# Side-chain swaps in a minibinder against a Cro/CI family regulator

The target is a Cro/CI family transcriptional regulator from Enterobacteriaceae.

Target sequence: MNIAQHLAATLKTLRQQRGWSLSRLAEETGVSKAMLGQIERNESSPTVATLWKIATGLNVPFSAFIVRTPAPRPPRLIRSSRRWW

Starting minibinder: SISKYLKELLKLLEKGKLSEKDLRKIGKVVIKILKSSGYEKQEKEVKKLLKKDPKKVLKAVAKNADFFIRSGSKDVKEAVYMIIYVVEKLAENQ

Co-folded model of the target and the binder:
Amino acid sequence: MNIAQHLAATLKTLRQQRGWSLSRLAEETGVSKAMLGQIERNESSPTVATLWKIATGLNVPFSAFIVRTPAPRPPRLIRSSRRWW
Amino acid sequence: SISKYLKELLKLLEKGKLSEKDLRKIGKVVIKILKSSGYEKQEKEVKKLLKKDPKKVLKAVAKNADFFIRSGSKDVKEAVYMIIYVVEKLAENQ
């Protein structure tokens, strides 16, 4: 599941868990109802700033929209230039 | 001081398309975040990378995110997650 699909599903889940309409979500986040609907339907990809507003209005960390179900990342399948550690 | 760099990073990452000029500005802010957070080795590596190929700076941070997330402050983690989002979003448009 790509980042856009994960973002859409996560936004819908967080809104529904709170019992919020899209109108209520718009009020809490300062993001237009139209934009939020588009995001939930995976029809629009928000900017970082828009996503930040959404996270703030939902009172969740930004990472809630980024961190997915832990699937093993294969970063070591190729010799990595991760000399950073 | 790191929160002002985080705000600056957010503003620069807001664009839907990032020119090479934008990527150079972003790289300089990343360097400031690393320096102010005590990541001196990583600061030097990003400086080298920025001179060579600014497009790779964001990808390098994203590829090494586990280190920063494990060791970093809240603001460092938030910067890293913003960068992950941008890198993944750009990859989807290719």

All structures and outcomes here are computed rather than measured, with binding predicted from the way a model scores the interface.

## Round 1: E45→R and K89→M

Swapping E45→R in binder helix 3 and K89→M in helix 5 is predicted to strengthen binding. R45 rests against target W84, as the glutamate did. M89 gives up the lysine's hydrogen bond to the backbone of target P46, but stays against S45 and adds a nonpolar contact with I3. Elsewhere, binder N64 and F68 now meet target W85, N64 with a hydrogen bond. Neither swap can be credited alone, and both enter the running best.

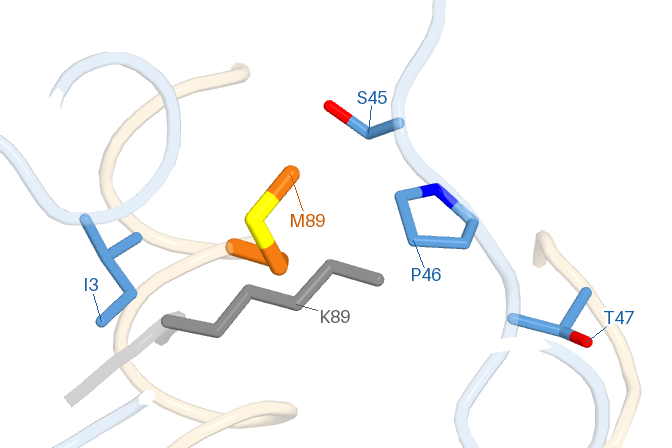
K89→M beside target I3, S45, P46 and T47, with the old side chain gray, the new one orange and target residues blue. Each close-up shows one of several predicted models, with close polar atoms joined by dashes; the text follows the consensus of the predictions, so the two can differ.

## Round 2: Q42→I and Y85→F

With Q42→I in helix 3 and Y85→F in helix 5, the design is predicted to bind worse, and both swaps are dropped. F85 keeps the tyrosine's contacts with target I3, L7, V48, L51, F62 and I66, but has no hydroxyl to bond to the P46 backbone. I42 still touches target W85, while binder N64 loses that residue and binder R45 loses target W84. The missing hydroxyl is a plausible cause, though the pairing leaves this open.

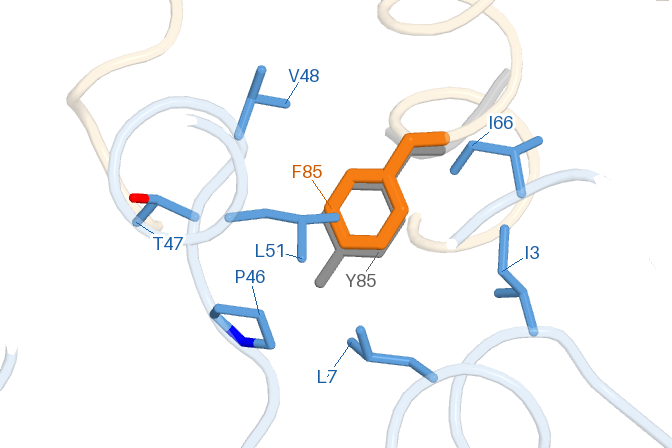
Y85→F among target I3, L7, P46, V48, L51 and I66.

## Round 3: L6→F

After L6→F in helix 1, predicted binding is essentially unchanged. The leucine has no lasting contact with the target, whereas the larger ring reaches target W52. An added contact need not bring a gain, and the running best keeps L6.

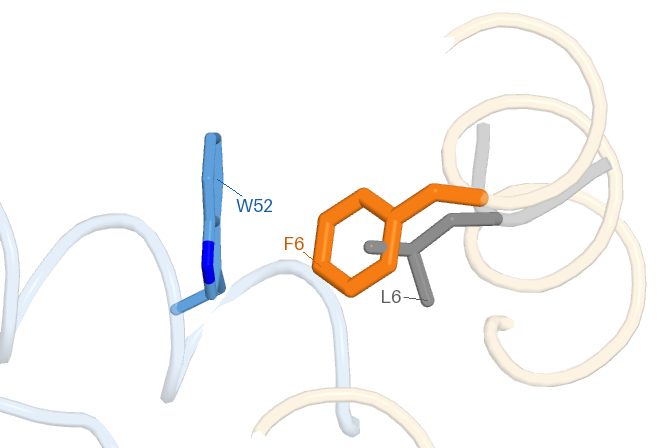
L6→F beside target W52.

## Round 4: V46→L

The helix 3 swap V46→L is predicted to bind far better and is carried forward. The contacts do not explain why: valine only grazes target W85, leucine has no steady partner on the target, and binder Y85 loses its contact with target F62. Leucine favors a helix more than the β-branched valine does and may fill the binder's interior better, so an effect on the fold is one possibility.

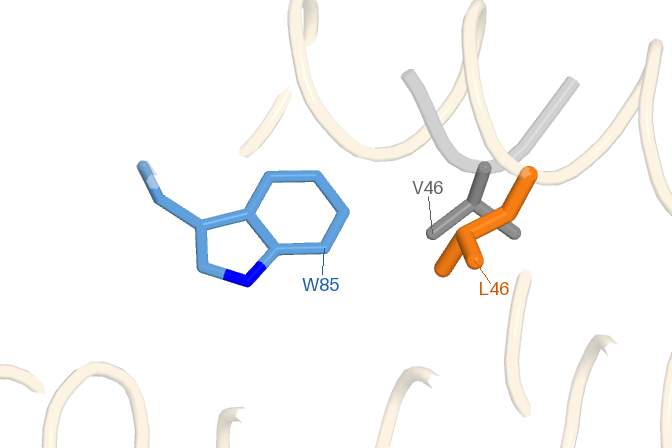
V46→L near target W85.

## Round 5: E78→D

Predicted binding improves with E78→D in helix 5, which joins the running best. Both acids lie against target W52, so the charge and the partner stay the same. The shorter side chain may sit more comfortably beside the indole ring, but no new contact accounts for the gain.

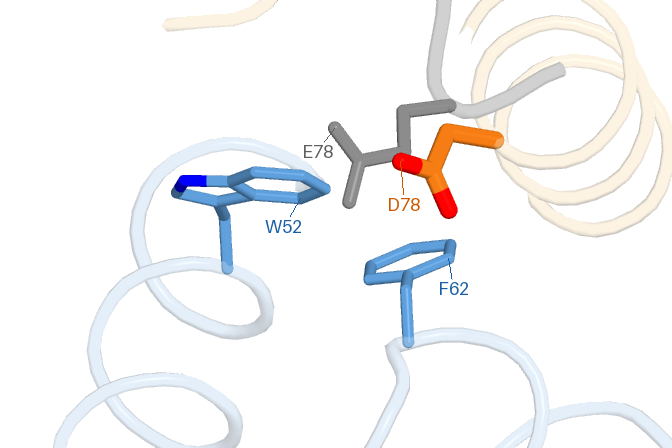
E78→D with target W52 and F62.

## Round 6: Y85→K

Y85→K in helix 5 is predicted to weaken binding greatly and is discarded. The tyrosine nestles among target I3, L7, V48, L51 and I66 and hydrogen-bonds to the P46 backbone. The lysine variant cannot be placed reliably on the target, so its contacts are unknown. A flexible, charged side chain is probably a poor substitute for a ring in this hydrophobic pocket.

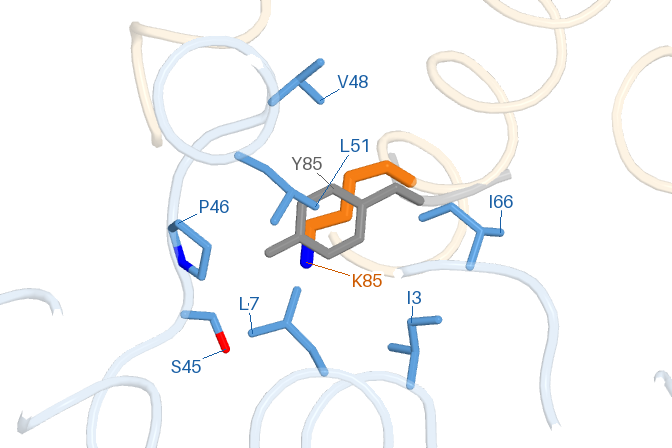
Y85→K, laid onto the earlier design's pose, among target I3, L7, P46, V48, L51 and I66.

## Round 7: I69→L

Swapping I69→L in helix 4 makes no real difference to predicted binding. Neither isomer holds a contact with the target, and the two are alike in size and hydrophobicity. I69 stays.

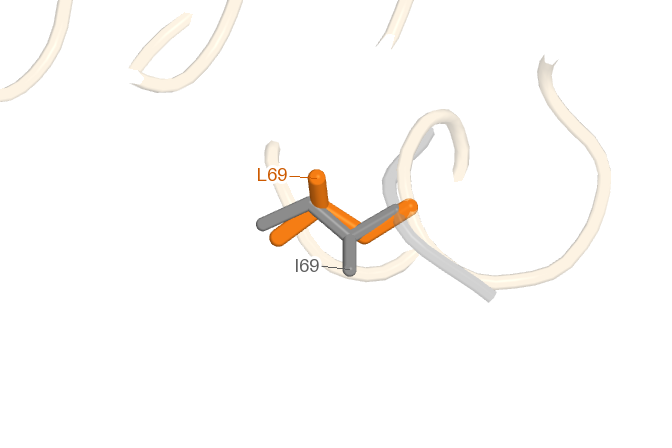
I69→L, with no target residue close enough to be drawn.

## Round 8: Q42→E

The Q42→E variant, changed in helix 3, is about level with the running best by the score and is not kept. The glutamine's contact with target W85 disappears, as does that of neighboring binder K41. This suggests that neither contact contributes much.

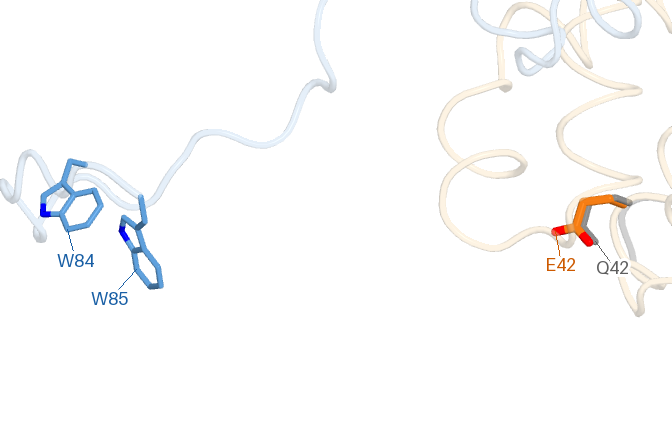
Q42→E near target W84 and W85.

## Round 9: L13→D and V86→N

Together, L13→D in helix 1 and V86→N in helix 5 sharply reduce predicted binding, and neither is retained. L13 leans on target V48 and shares a backbone hydrogen bond with A49. D13 still touches V48 and bonds to the backbones of both, while N86, like the valine, only brushes V48. Binder L10 gains target V48, but binder I2, E14 and K41 lose target W52, A49 and W85, respectively.

Polar groups are costly to strip of water, and placing them near a hydrophobic patch may outweigh any new hydrogen bonds. Either swap, or both, could be responsible.

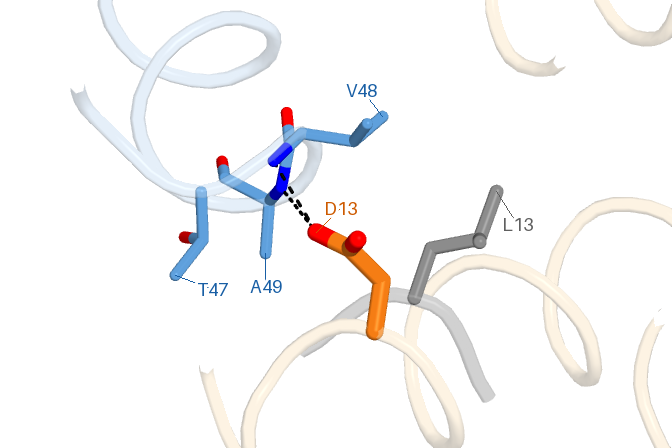
L13→D beside target T47, V48 and A49.

## Round 10: L10→Y

With L10→Y in helix 1, the design is far inferior by the score, so L10 remains. Tyrosine keeps the leucine's contact with target W52 and adds A49. However, binder I2 comes away from W52, and binder L13 loses its backbone bond to A49. The bulkier, more polar ring may disturb how helix 1 sits on the target.

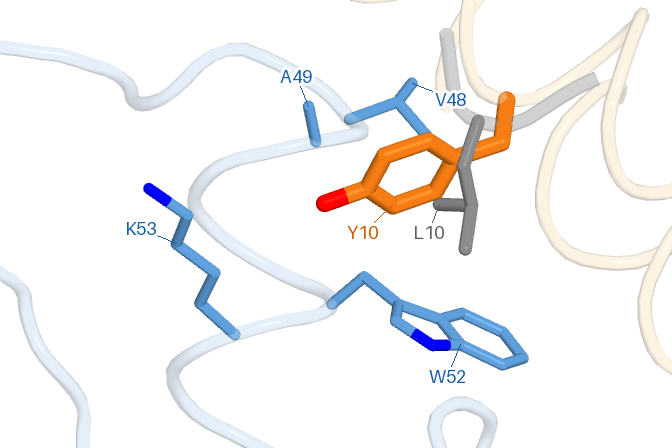
L10→Y with target V48, A49, W52 and K53.

## Round 11: V29→T

Predicted binding holds steady after V29→T in helix 2. Neither residue engages the target consistently, and threonine's similar shape is apparently tolerated. The running best keeps its valine.

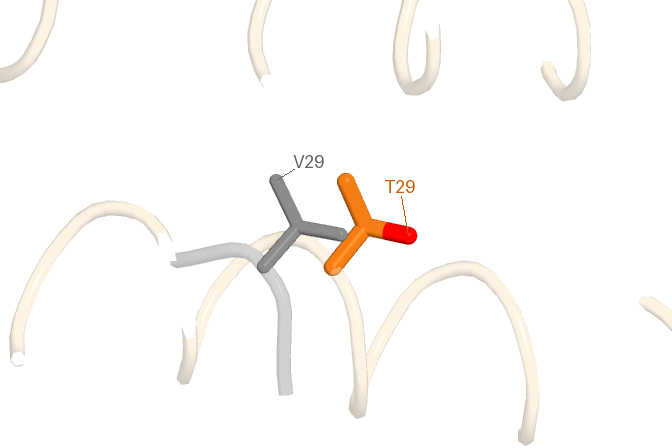
V29→T, with no target residue near enough to show.

## Round 12: K74→Q

K74→Q in helix 5 leaves predicted binding about where it was and is not adopted. The lysine's glancing touch on target W52 goes, along with the contact between binder I2 and W52. Since I2 can let go at no evident cost, its release is unlikely to explain rounds 9 and 10 by itself.

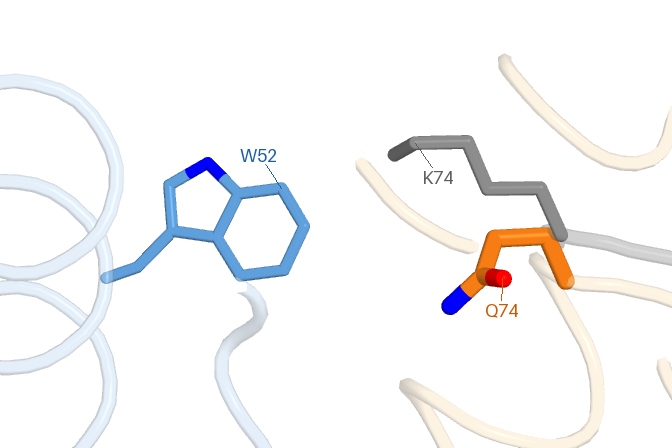
K74→Q near target W52.

## Round 13: L10→K

The helix 1 swap L10→K is predicted to bind worse and is set aside. Lysine still lies against target W52, but as with tyrosine, binder I2 loses W52 and binder L13 loses its backbone bond to target A49. Both replacements are longer and more polar than leucine, which suggests that this spot suits a compact, nonpolar side chain.

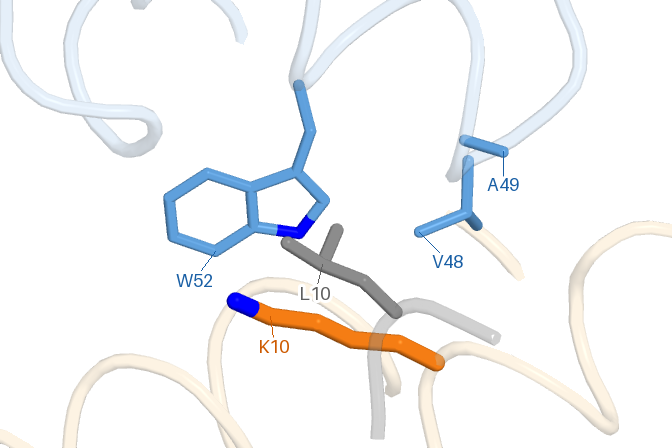
L10→K with target V48, A49 and W52.

## Round 14: E88→D

With E88→D in helix 5, predicted binding is about the same, and E88 stays. The shorter acid keeps its contact with target I3 but loses the salt bridge to R68. That arginine instead pairs with binder D66 and touches binder I69, while binder Y81 and Y85 lose target V67 and L51, respectively. The new partners of R68 may offset these losses.

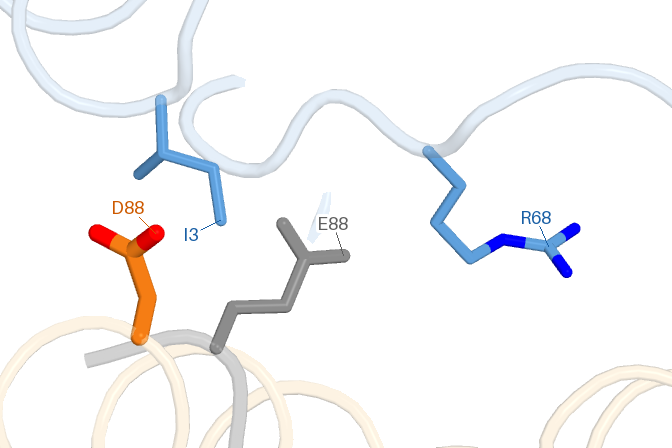
E88→D with target I3 and R68.

## Round 15: Q42→E and I69→L

Combining Q42→E in helix 3 with I69→L in helix 4 is neutral by the score. This time E42 keeps the glutamine's contact with target W85, although binder K41 again loses it, and position 69 still has no steady target partner. Swaps that do little separately also do little together here, and neither is carried forward.

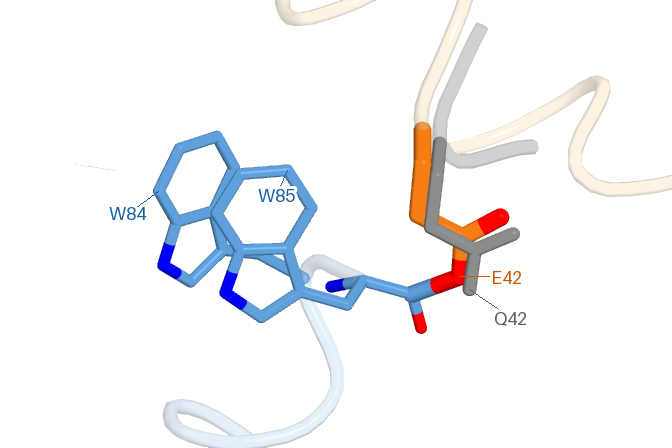
Q42→E beside target W84 and W85.

## Round 16: L13→W

L13→W in helix 1 is predicted neither to strengthen nor to weaken binding appreciably, so L13 is retained. Tryptophan preserves the contact with target V48 but not the backbone bond to A49, and binder M89 picks up target I3. Set beside round 9, this hints that hydrophobic character matters more here than size. It also makes the lost A49 bond a doubtful sole explanation for the L10 results.

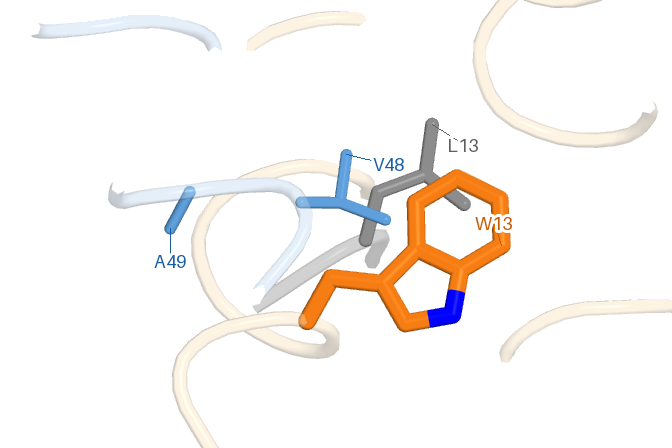
L13→W beside target V48 and A49.

## The best design

The best design is the one from round 5, carrying E45→R, V46→L, E78→D and K89→M. It is predicted to bind far better than the start, and its interface is modelled with confidence.

Final sequence: SISKYLKELLKLLEKGKLSEKDLRKIGKVVIKILKSSGYEKQEKRLKKLLKKDPKKVLKAVAKNADFFIRSGSKDVKDAVYMIIYVVEMLAENQ

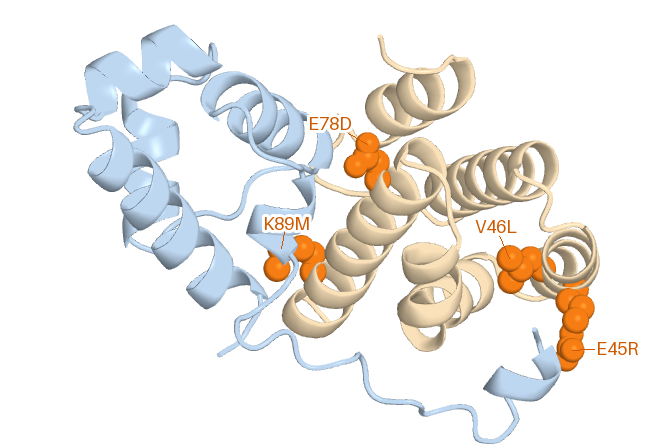
The whole final complex, with the target pale blue, the binder pale orange and the side chains that differ from the start as orange spheres.

## What this target wants from a binder

The predictions favor a hydrophobic face on binder helix 5, where Y81, M82, I84 and Y85 cover the target surface around I3, L7, V48, L51, F62 and I66. Tyrosine suits position 85, offering a ring for the pocket and a hydroxyl for the backbone of target P46. Beside target W52, the favored binder residues are leucine at 10 and aspartate at 78, while leucine or tryptophan at 13 can cover target V48.

A second patch centers on target W84 and W85, which meet binder R45, A60, N64, F67 and F68. Binder R45 and M89 are favored as a pair, and leucine at 46 gives the largest predicted gain without steady target contact, so positions just behind the interface deserve attention. Binder D66 and E88 form salt bridges with target R73 and R68, though the latter pairing appears replaceable.

The predictions disfavor lysine at binder position 85, tyrosine or lysine at 10, and the pairs Q42→I with Y85→F and L13→D with V86→N. Overall, they favor keeping charge out of the hydrophobic pocket and matching each side chain to its site over simply adding contacts.